Side-chain swaps in a minibinder against an AlpA family phage regulatory protein

The target was an AlpA family phage regulatory protein from Hyphomicrobiales, or possibly one domain of it: MTTFLRFKDLKARGIVTNWPTLLDWIKDEGFPPGRYFGPNTRVWSDEEIDCWTASRPLARSESEAA

The starting design was a 90-residue minibinder: SNILDKLLNSGLDDLQIFERIIRHVTDFMKKERASSKTKNKFNSLVDKYMDLYEKYADAGKSASPVLMSFISDLKRFLKDNGLAAFLSLQ

Here is the predicted structure of the unmutated complex.
């Protein structure tokens, strides 16, 4: 089942804290741009958010680069 | 005409105009090397208006008053923080 999230839902999940940061991630970090359900409503599917989250580097592997 | 006038006459929906303004101001502040304090003030201003956009969307109302209020507060923010040159950008 696909759930559609608004920005307030992204904040509530702890993904992002402010809109300008999210817009920077869309520009620079491959964060999904989402889609407009209406003139004042931008949404993201939970599936595309999970995909982007899974693409982020794991913190555990810094010492293994050597 | 300046960036704000171009966007207001662009035919985009109000939320899209809001988002484009934020991108332009963010890019300008990066170019001008704005302080963390100034960036935090901008983030707080944007958070206030994003909350209003979501309330207006839930109520099924036109968000044009939200956008116009944002632009008014944005102009004051820019002037108070030495970023008034943004208002003259083409």
């Amino acid at each position: 089942m696909t759930t559609f999230l608004r920005f307030k839902d992204l904040k509530a999940r702890g993904i992002v804290t402010n809109w300008p940061t999210l817009l920077d991630w869309i520009k620079d970090e491959g964060f999904p741009p989402g889609r407009y359900f209406g003139p004042n409503t931008r949404v993201w599917s939970d599936e595309e958010i999970d995909c982007w989250t899974a693409s982020r580097p794991l913190a555990r592997s810094e010492s293994e680069a050597a | 005409s300046n960036i704000l006038d171009k966007l207001l006459n662009s035919g985009l929906d109000d939320l899209q105009i809001f988002e484009r303004i934020i991108r332009h101001v963010t890019d300008f502040m990066k170019k001008e090397r704005a302080s963390s304090k100034t960036k935090n003030k901008f983030n707080s201003l944007v958070d206030k208006y994003m909350d209003l956009y979501e309330k207006y969307a839930d109520a099924g109302k036109s968000a044009s008053p939200v956008l116009m209020s944002f632009i008014s507060d944005l102009k004051r923010f820019l002037k108070d923080n030495g970023l008034a040159a943004f208002l003259s950008l083409q």

On the target, the site combined nonpolar and aromatic side chains (Phe7, Trp19, Pro20, Leu23, Tyr36) with basic ones (Arg6, Lys8, Lys11, Lys27, Arg42) and the acidic Asp24 and Asp28. Thr17, Asn18, Pro39 and Asn40 lay in loops, and Thr41 in a strand. The binder faced this surface mainly with its second and third helices. Every structure described here was predicted, and every binding outcome was inferred from those structures without measurement. Each step made a swap in the baseline, the best design up to that point, and was judged against it.

The first step was Glu19→Trp in the binder's second helix. The glutamate lay against the target's Trp19, Tyr36 and Arg42, hydrogen bonding to the tyrosine and forming a salt bridge with the arginine. The swap was predicted to weaken binding greatly and was discarded. The variant could not be placed reliably on the target, probably because a bulky, neutral indole could not replace a carboxylate paired with polar partners.

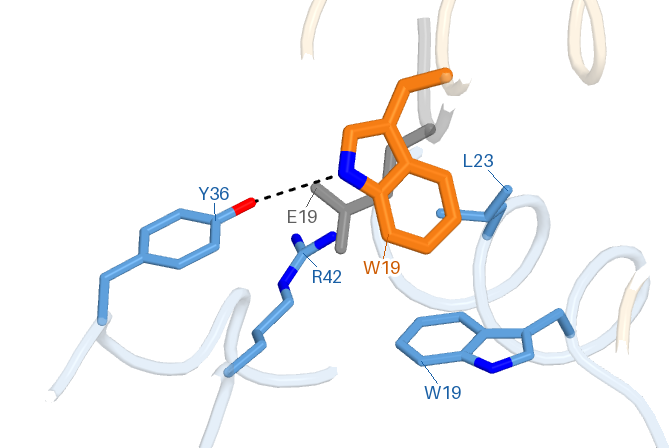
Glu19→Trp is shown with the old side chain in gray, the new one in orange, and target residues Trp19, Leu23, Tyr36 and Arg42 in blue. Only one of the repeated predictions is pictured each time, with dashes for its possible hydrogen bonds; only those that persist from model to model count as bonds in the text.

Asp47→Asn changed a residue in the binder's third helix that only grazed the target's Thr17, Asn18 and Trp19. It was predicted to strengthen binding and entered the baseline. Asn47 hydrogen bonded to the target's Asn18 and the backbone of Thr17 and Trp19, and rested against Phe7, while binder Asp51 gained a salt bridge to target Lys11. Unlike a carboxylate, an amide can donate hydrogen bonds as well as accept them, which likely suited this stretch of backbone.

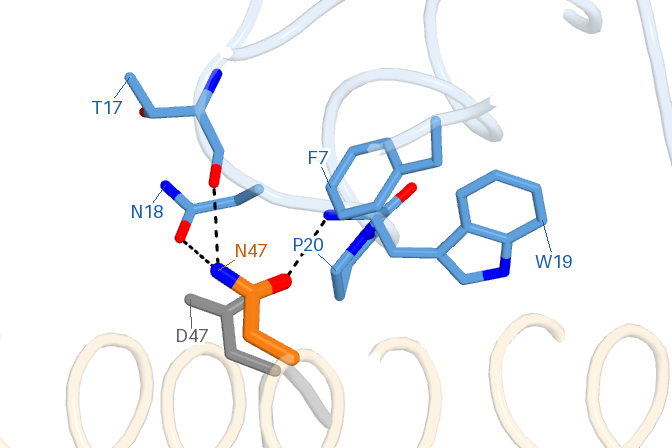
Asp47→Asn is shown with target residues Phe7, Thr17, Asn18, Trp19 and Pro20.

Asn47→Tyr then exchanged that amide, with its bonds to target residues 17 to 19, for a phenol. Predicted binding weakened, so Asn47 stayed. The tyrosine leaned on target Lys11 and made none of those bonds. The binder also lost the salt bridge from Asp51 and the contact of Met50 with target Phe7, suggesting that the ring disturbed its neighbours.

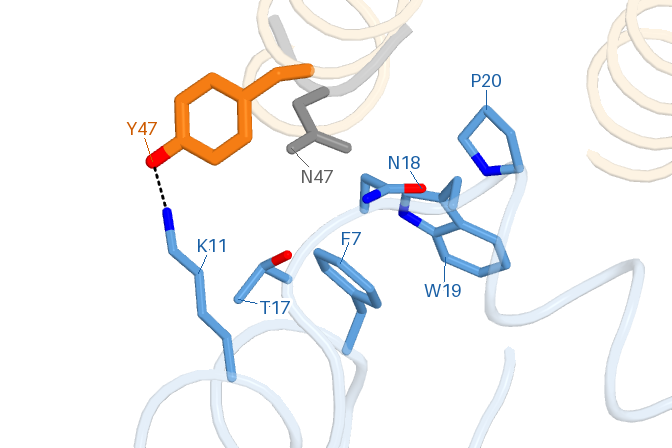
Asn47→Tyr is shown with target residues Phe7, Lys11, Thr17, Asn18 and Trp19.

Further along the binder's third helix, Glu54→Asp shortened a residue that touched target Lys8 and hydrogen bonded to the backbone of Phe7 and Lys8. This was predicted to weaken binding, and the glutamate was retained. Asp54 formed a salt bridge with target Arg6 in place of the backbone bonds. Since the charge was unchanged, reach appeared to be what mattered.

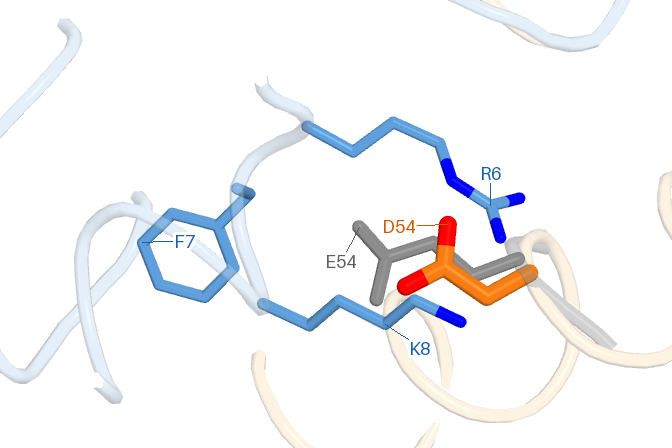
Glu54→Asp is shown with target residues Arg6, Phe7 and Lys8.

In a binder loop, Asp13→Ser replaced a residue resting on target Pro39. The swap was predicted to strengthen binding and was carried forward with Asn47. Ser13 kept the contact and added a hydrogen bond to the Pro39 backbone, while binder Ala63 took over from Tyr53 against target Asn40. The new bond, the smaller size or the removal of charge could each have contributed, and this step did not separate them.

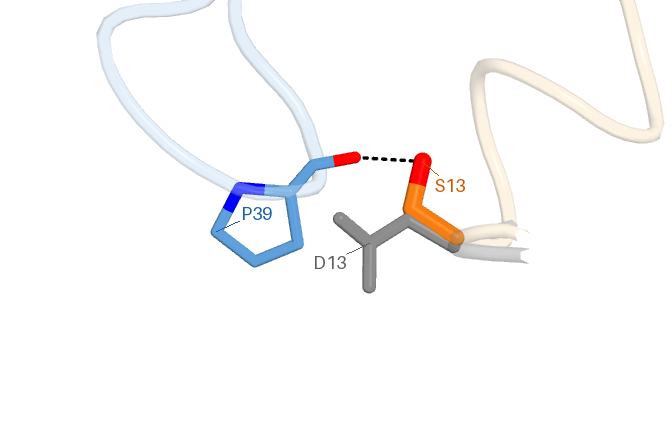
Asp13→Ser is shown beside target Pro39.

Asn43→Tyr enlarged a side chain of the binder's third helix that lay against target Asn18. The prediction was for much weaker binding, and the baseline stood. Tyr43 reached target Pro20 as well as Asn18, but binder Asn47 lost its hydrogen bond to Asn18, and binder Glu19 and Ala63 parted from target Leu23 and Asn40, respectively. The ring may have wedged the surfaces out of register.

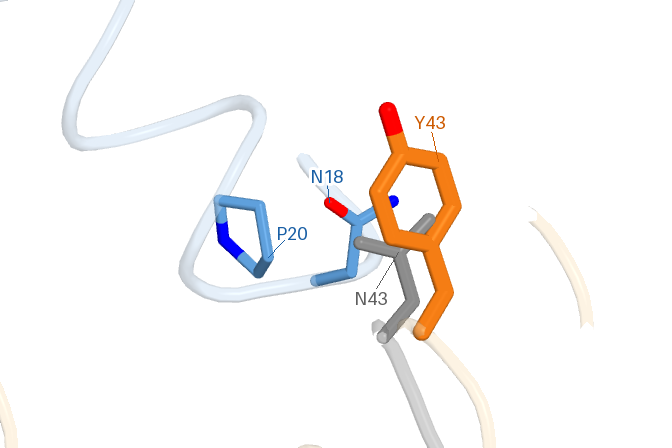
Asn43→Tyr is shown with target residues Asn18 and Pro20.

Glu19→Trp was next made in the baseline carrying Ser13 and Asn47, where the glutamate touched target Trp19 and Leu23 and bonded to Tyr36 and Arg42. Binding was again predicted to weaken sharply, and the swap was dropped. No dependable arrangement of the complex emerged, which suggested that the gains elsewhere could not make up for trading this glutamate for a large ring.

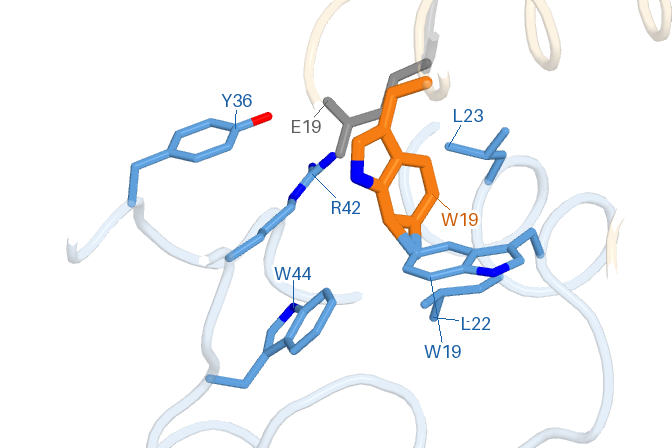
Glu19→Trp is shown with target residues Trp19, Leu22, Leu23, Tyr36, Arg42 and Trp44.

Met50→Arg altered the binder's third helix where it met the target's Phe7 and Trp19. It was predicted to weaken binding greatly, so methionine remained. Arginine still touched both rings, but binder Glu54 lost its bond to the backbone of target Lys8, and binder Ala63 left target Asn40. A likely cost was placing a positive charge in a nonpolar contact near the target's own basic residues.

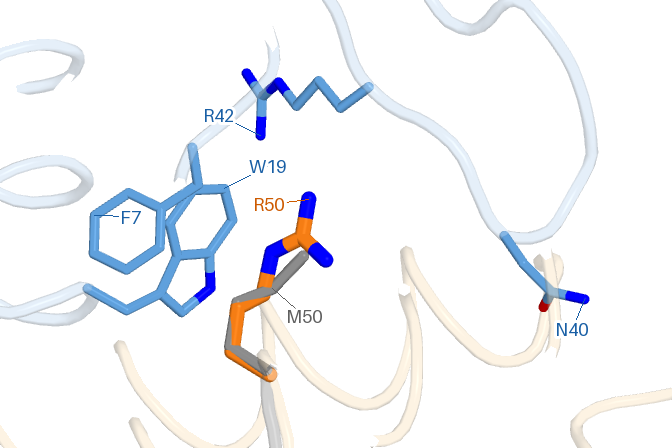
Met50→Arg is shown with target residues Phe7, Trp19, Asn40 and Arg42.

Near the end of the same helix, Ala57→Pro replaced a residue with only marginal contact to target Arg6, Asn40 and Thr41. Predicted binding was essentially unchanged, and alanine was kept. The backbones of binder Pro57 and Leu15 gained hydrogen bonds to target Asn40, whereas the losses included the salt bridge from binder Asp58 to target Arg6 and the contact of binder Ala63. These shifts may have cancelled out.

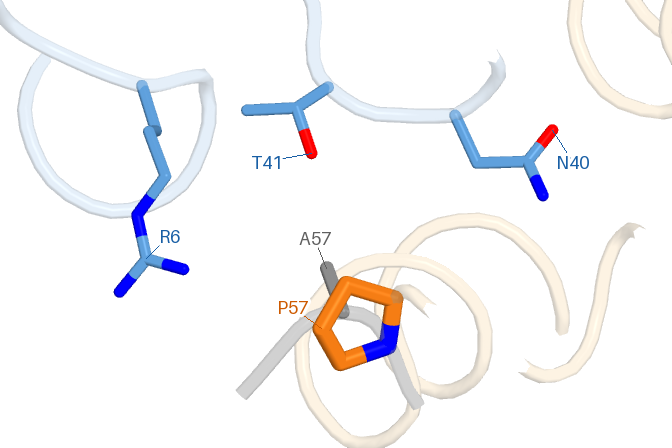
Ala57→Pro is shown with target residues Arg6, Asn40 and Thr41.

Ser13→Thr added a methyl group to the binder loop residue that touched target Pro39 and bonded to its backbone. A large weakening of binding was predicted, leaving serine in place. Threonine made the same contacts, and only that between binder Ala63 and target Asn40 disappeared, as it had without penalty in the preceding step. The contacts did not explain this result, although a branched side chain might have strained the loop.

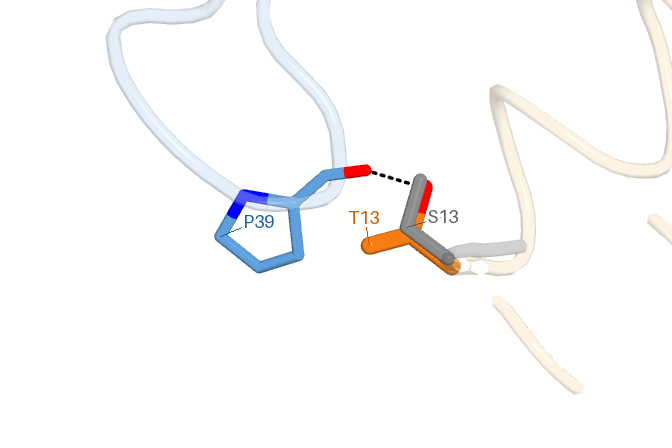
Ser13→Thr is shown beside target Pro39.

In the binder's second helix, Phe18→Ile removed a ring that just brushed target Trp19. The swap was predicted to weaken binding and was not kept. Isoleucine had no consistent contact with the target. Binder Tyr53 gained a hydrogen bond to target Asn40, but binder Asn47 lost its bonds to target Asn18 and Trp19. The phenylalanine may have acted indirectly, supporting the helices that presented other side chains.

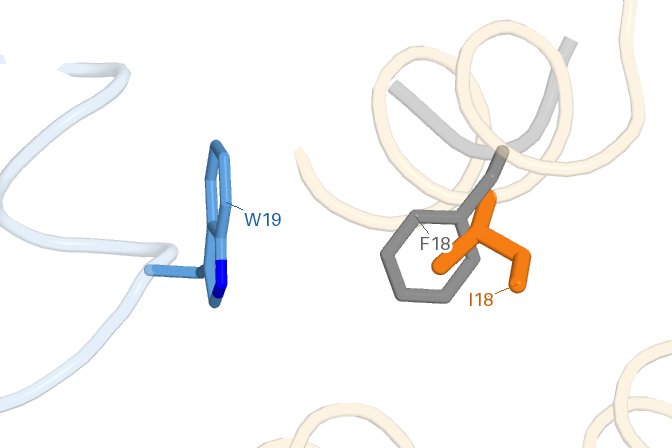
Phe18→Ile is shown beside target Trp19.

Asn47→Asp restored the starting residue where the binder hydrogen bonded to target Asn18 and the backbone of Thr17 and Trp19. Computed binding weakened, and Asn47 was retained. The aspartate scarcely reached the target, and binder Met50 and Asp51 lost their respective contacts with target Phe7 and Lys11. The reversal supported the inference that this position benefited from a compact hydrogen-bond donor.

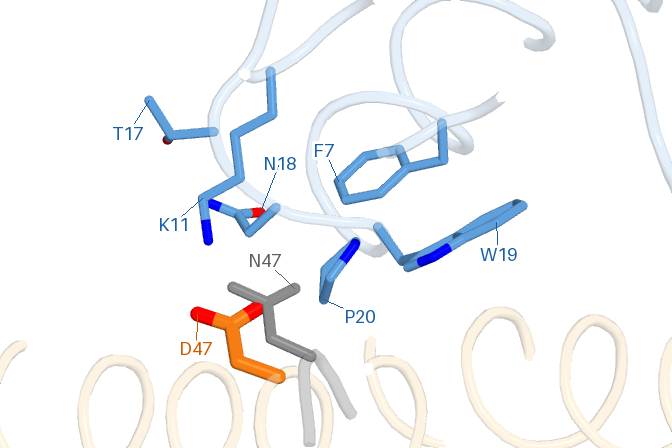
Asn47→Asp is shown with target residues Phe7, Lys11, Thr17, Asn18 and Trp19.

At the adjacent binder position, Val46→Ser replaced a nonpolar side chain lying against target Trp19 and Pro20. This swap was predicted to strengthen binding and joined Ser13 and Asn47 in the baseline. Serine touched only Pro20, but binder Phe18, Tyr53 and Glu54 now met target Trp19, Asn40 and Phe7, respectively. A smaller residue plausibly let the surrounding surfaces settle closer together.

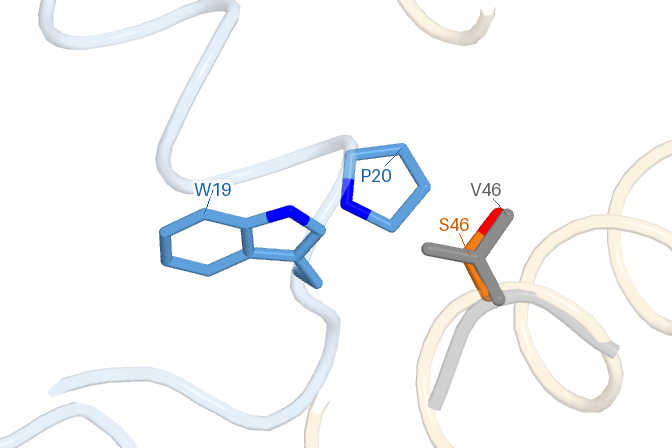
Val46→Ser is shown with target residues Trp19 and Pro20.

Asn43→Ser shortened the binder side chain resting on target Asn18. Binding was predicted to weaken, and the baseline kept its asparagine. Serine made little contact with target Asn18 or Pro20, and among other shifts, binder Lys30 lost its salt bridge to target Asp24. Taken with the tyrosine variant, this suggested that position 43 suited a side chain of intermediate size.

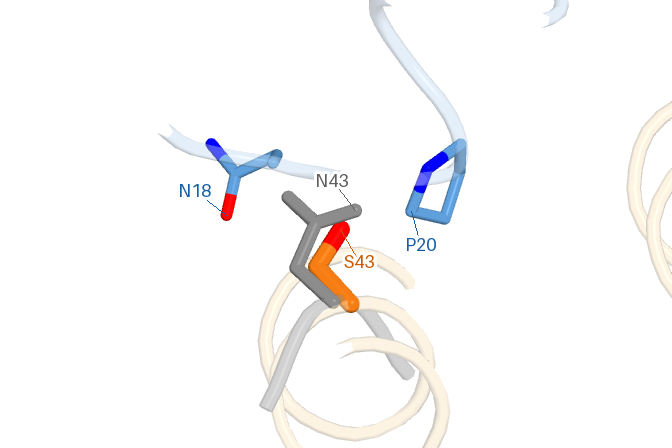
Asn43→Ser is shown with target residues Asn18 and Pro20.

Arg23→Tyr fell in the binder's second helix. The arginine hydrogen bonded to the backbone of target Leu23 and formed a salt bridge with Asp24, but also lay against the similarly charged Lys27. Predicted binding stayed about level, so Arg23 remained. Tyrosine kept the backbone bond and lay along target Leu23 and Lys27. Relief of the repulsion may have offset the lost salt bridge.

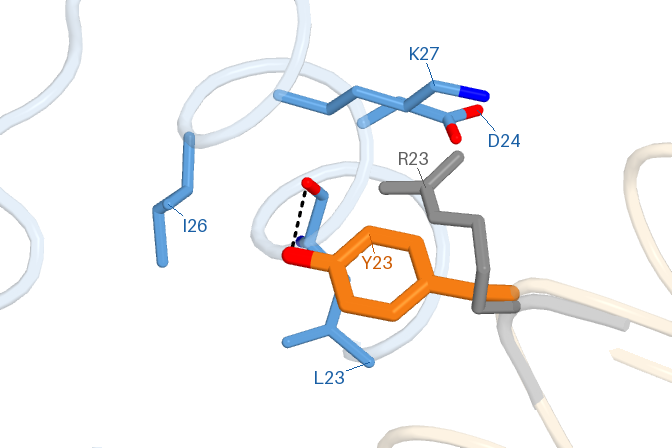
Arg23→Tyr is shown with target residues Leu23, Asp24, Ile26 and Lys27.

Ser13→Asn put an amide in the binder loop where serine touched target Pro39 and bonded to its backbone. It was predicted neither to strengthen nor to weaken binding appreciably, and serine stayed. Asparagine only skimmed Pro39 and lacked the hydrogen bond. That bond therefore seemed dispensable, and serine's advantage over aspartate may have owed more to removal of the charge.

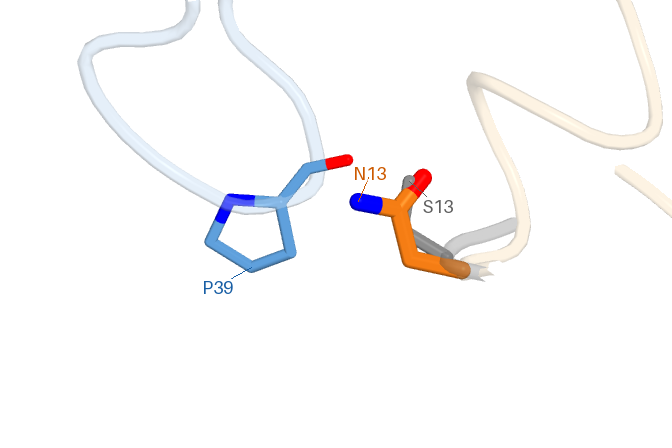
Ser13→Asn is shown beside target Pro39.

The best design overall carried Asp13→Ser + Val46→Ser + Asp47→Asn. Together these swaps were predicted to strengthen binding greatly over the start, and the interface was modelled with confidence.

Its sequence was: SNILDKLLNSGLSDLQIFERIIRHVTDFMKKERASSKTKNKFNSLSNKYMDLYEKYADAGKSASPVLMSFISDLKRFLKDNGLAAFLSLQ

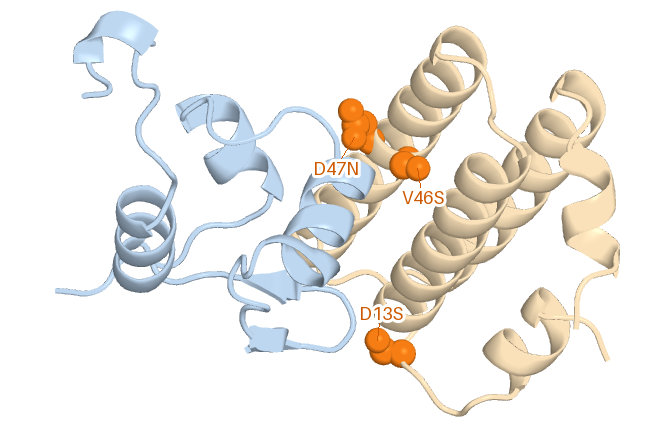
The whole final complex is shown with the target in pale blue, the binder in pale orange, and the side chains that differ from the start as orange spheres.

The predictions favored a binder that met this target's nonpolar patch with well-placed polar groups around it. The main binder positions were Glu19, paired with target Tyr36 and Arg42; Asn47, a neutral amide bonded to target residues 17 to 19; Met50, a nonpolar side chain against target Phe7 and Trp19; and Glu54, an acid long enough to reach the target backbone at Phe7 and Lys8. Binder Asp51 and Asp58 also paired with the target's basic residues, though neither was varied. In support, the predictions favored a small serine at binder position 46, a medium-sized asparagine at 43, phenylalanine at 18, and an uncharged serine or asparagine at 13. Tyrosine at 23 and proline at 57 were tolerated without gain.

The binder swaps that the predictions disfavored were large aromatic rings at 19, 43 or 47, arginine at 50, aspartate at 13 or 47, threonine at 13, isoleucine at 18, and shorter side chains at 43 or 54. A residue's own contacts were an incomplete guide to predicted binding, and each swap had to be read together with its effect on the rest of the interface.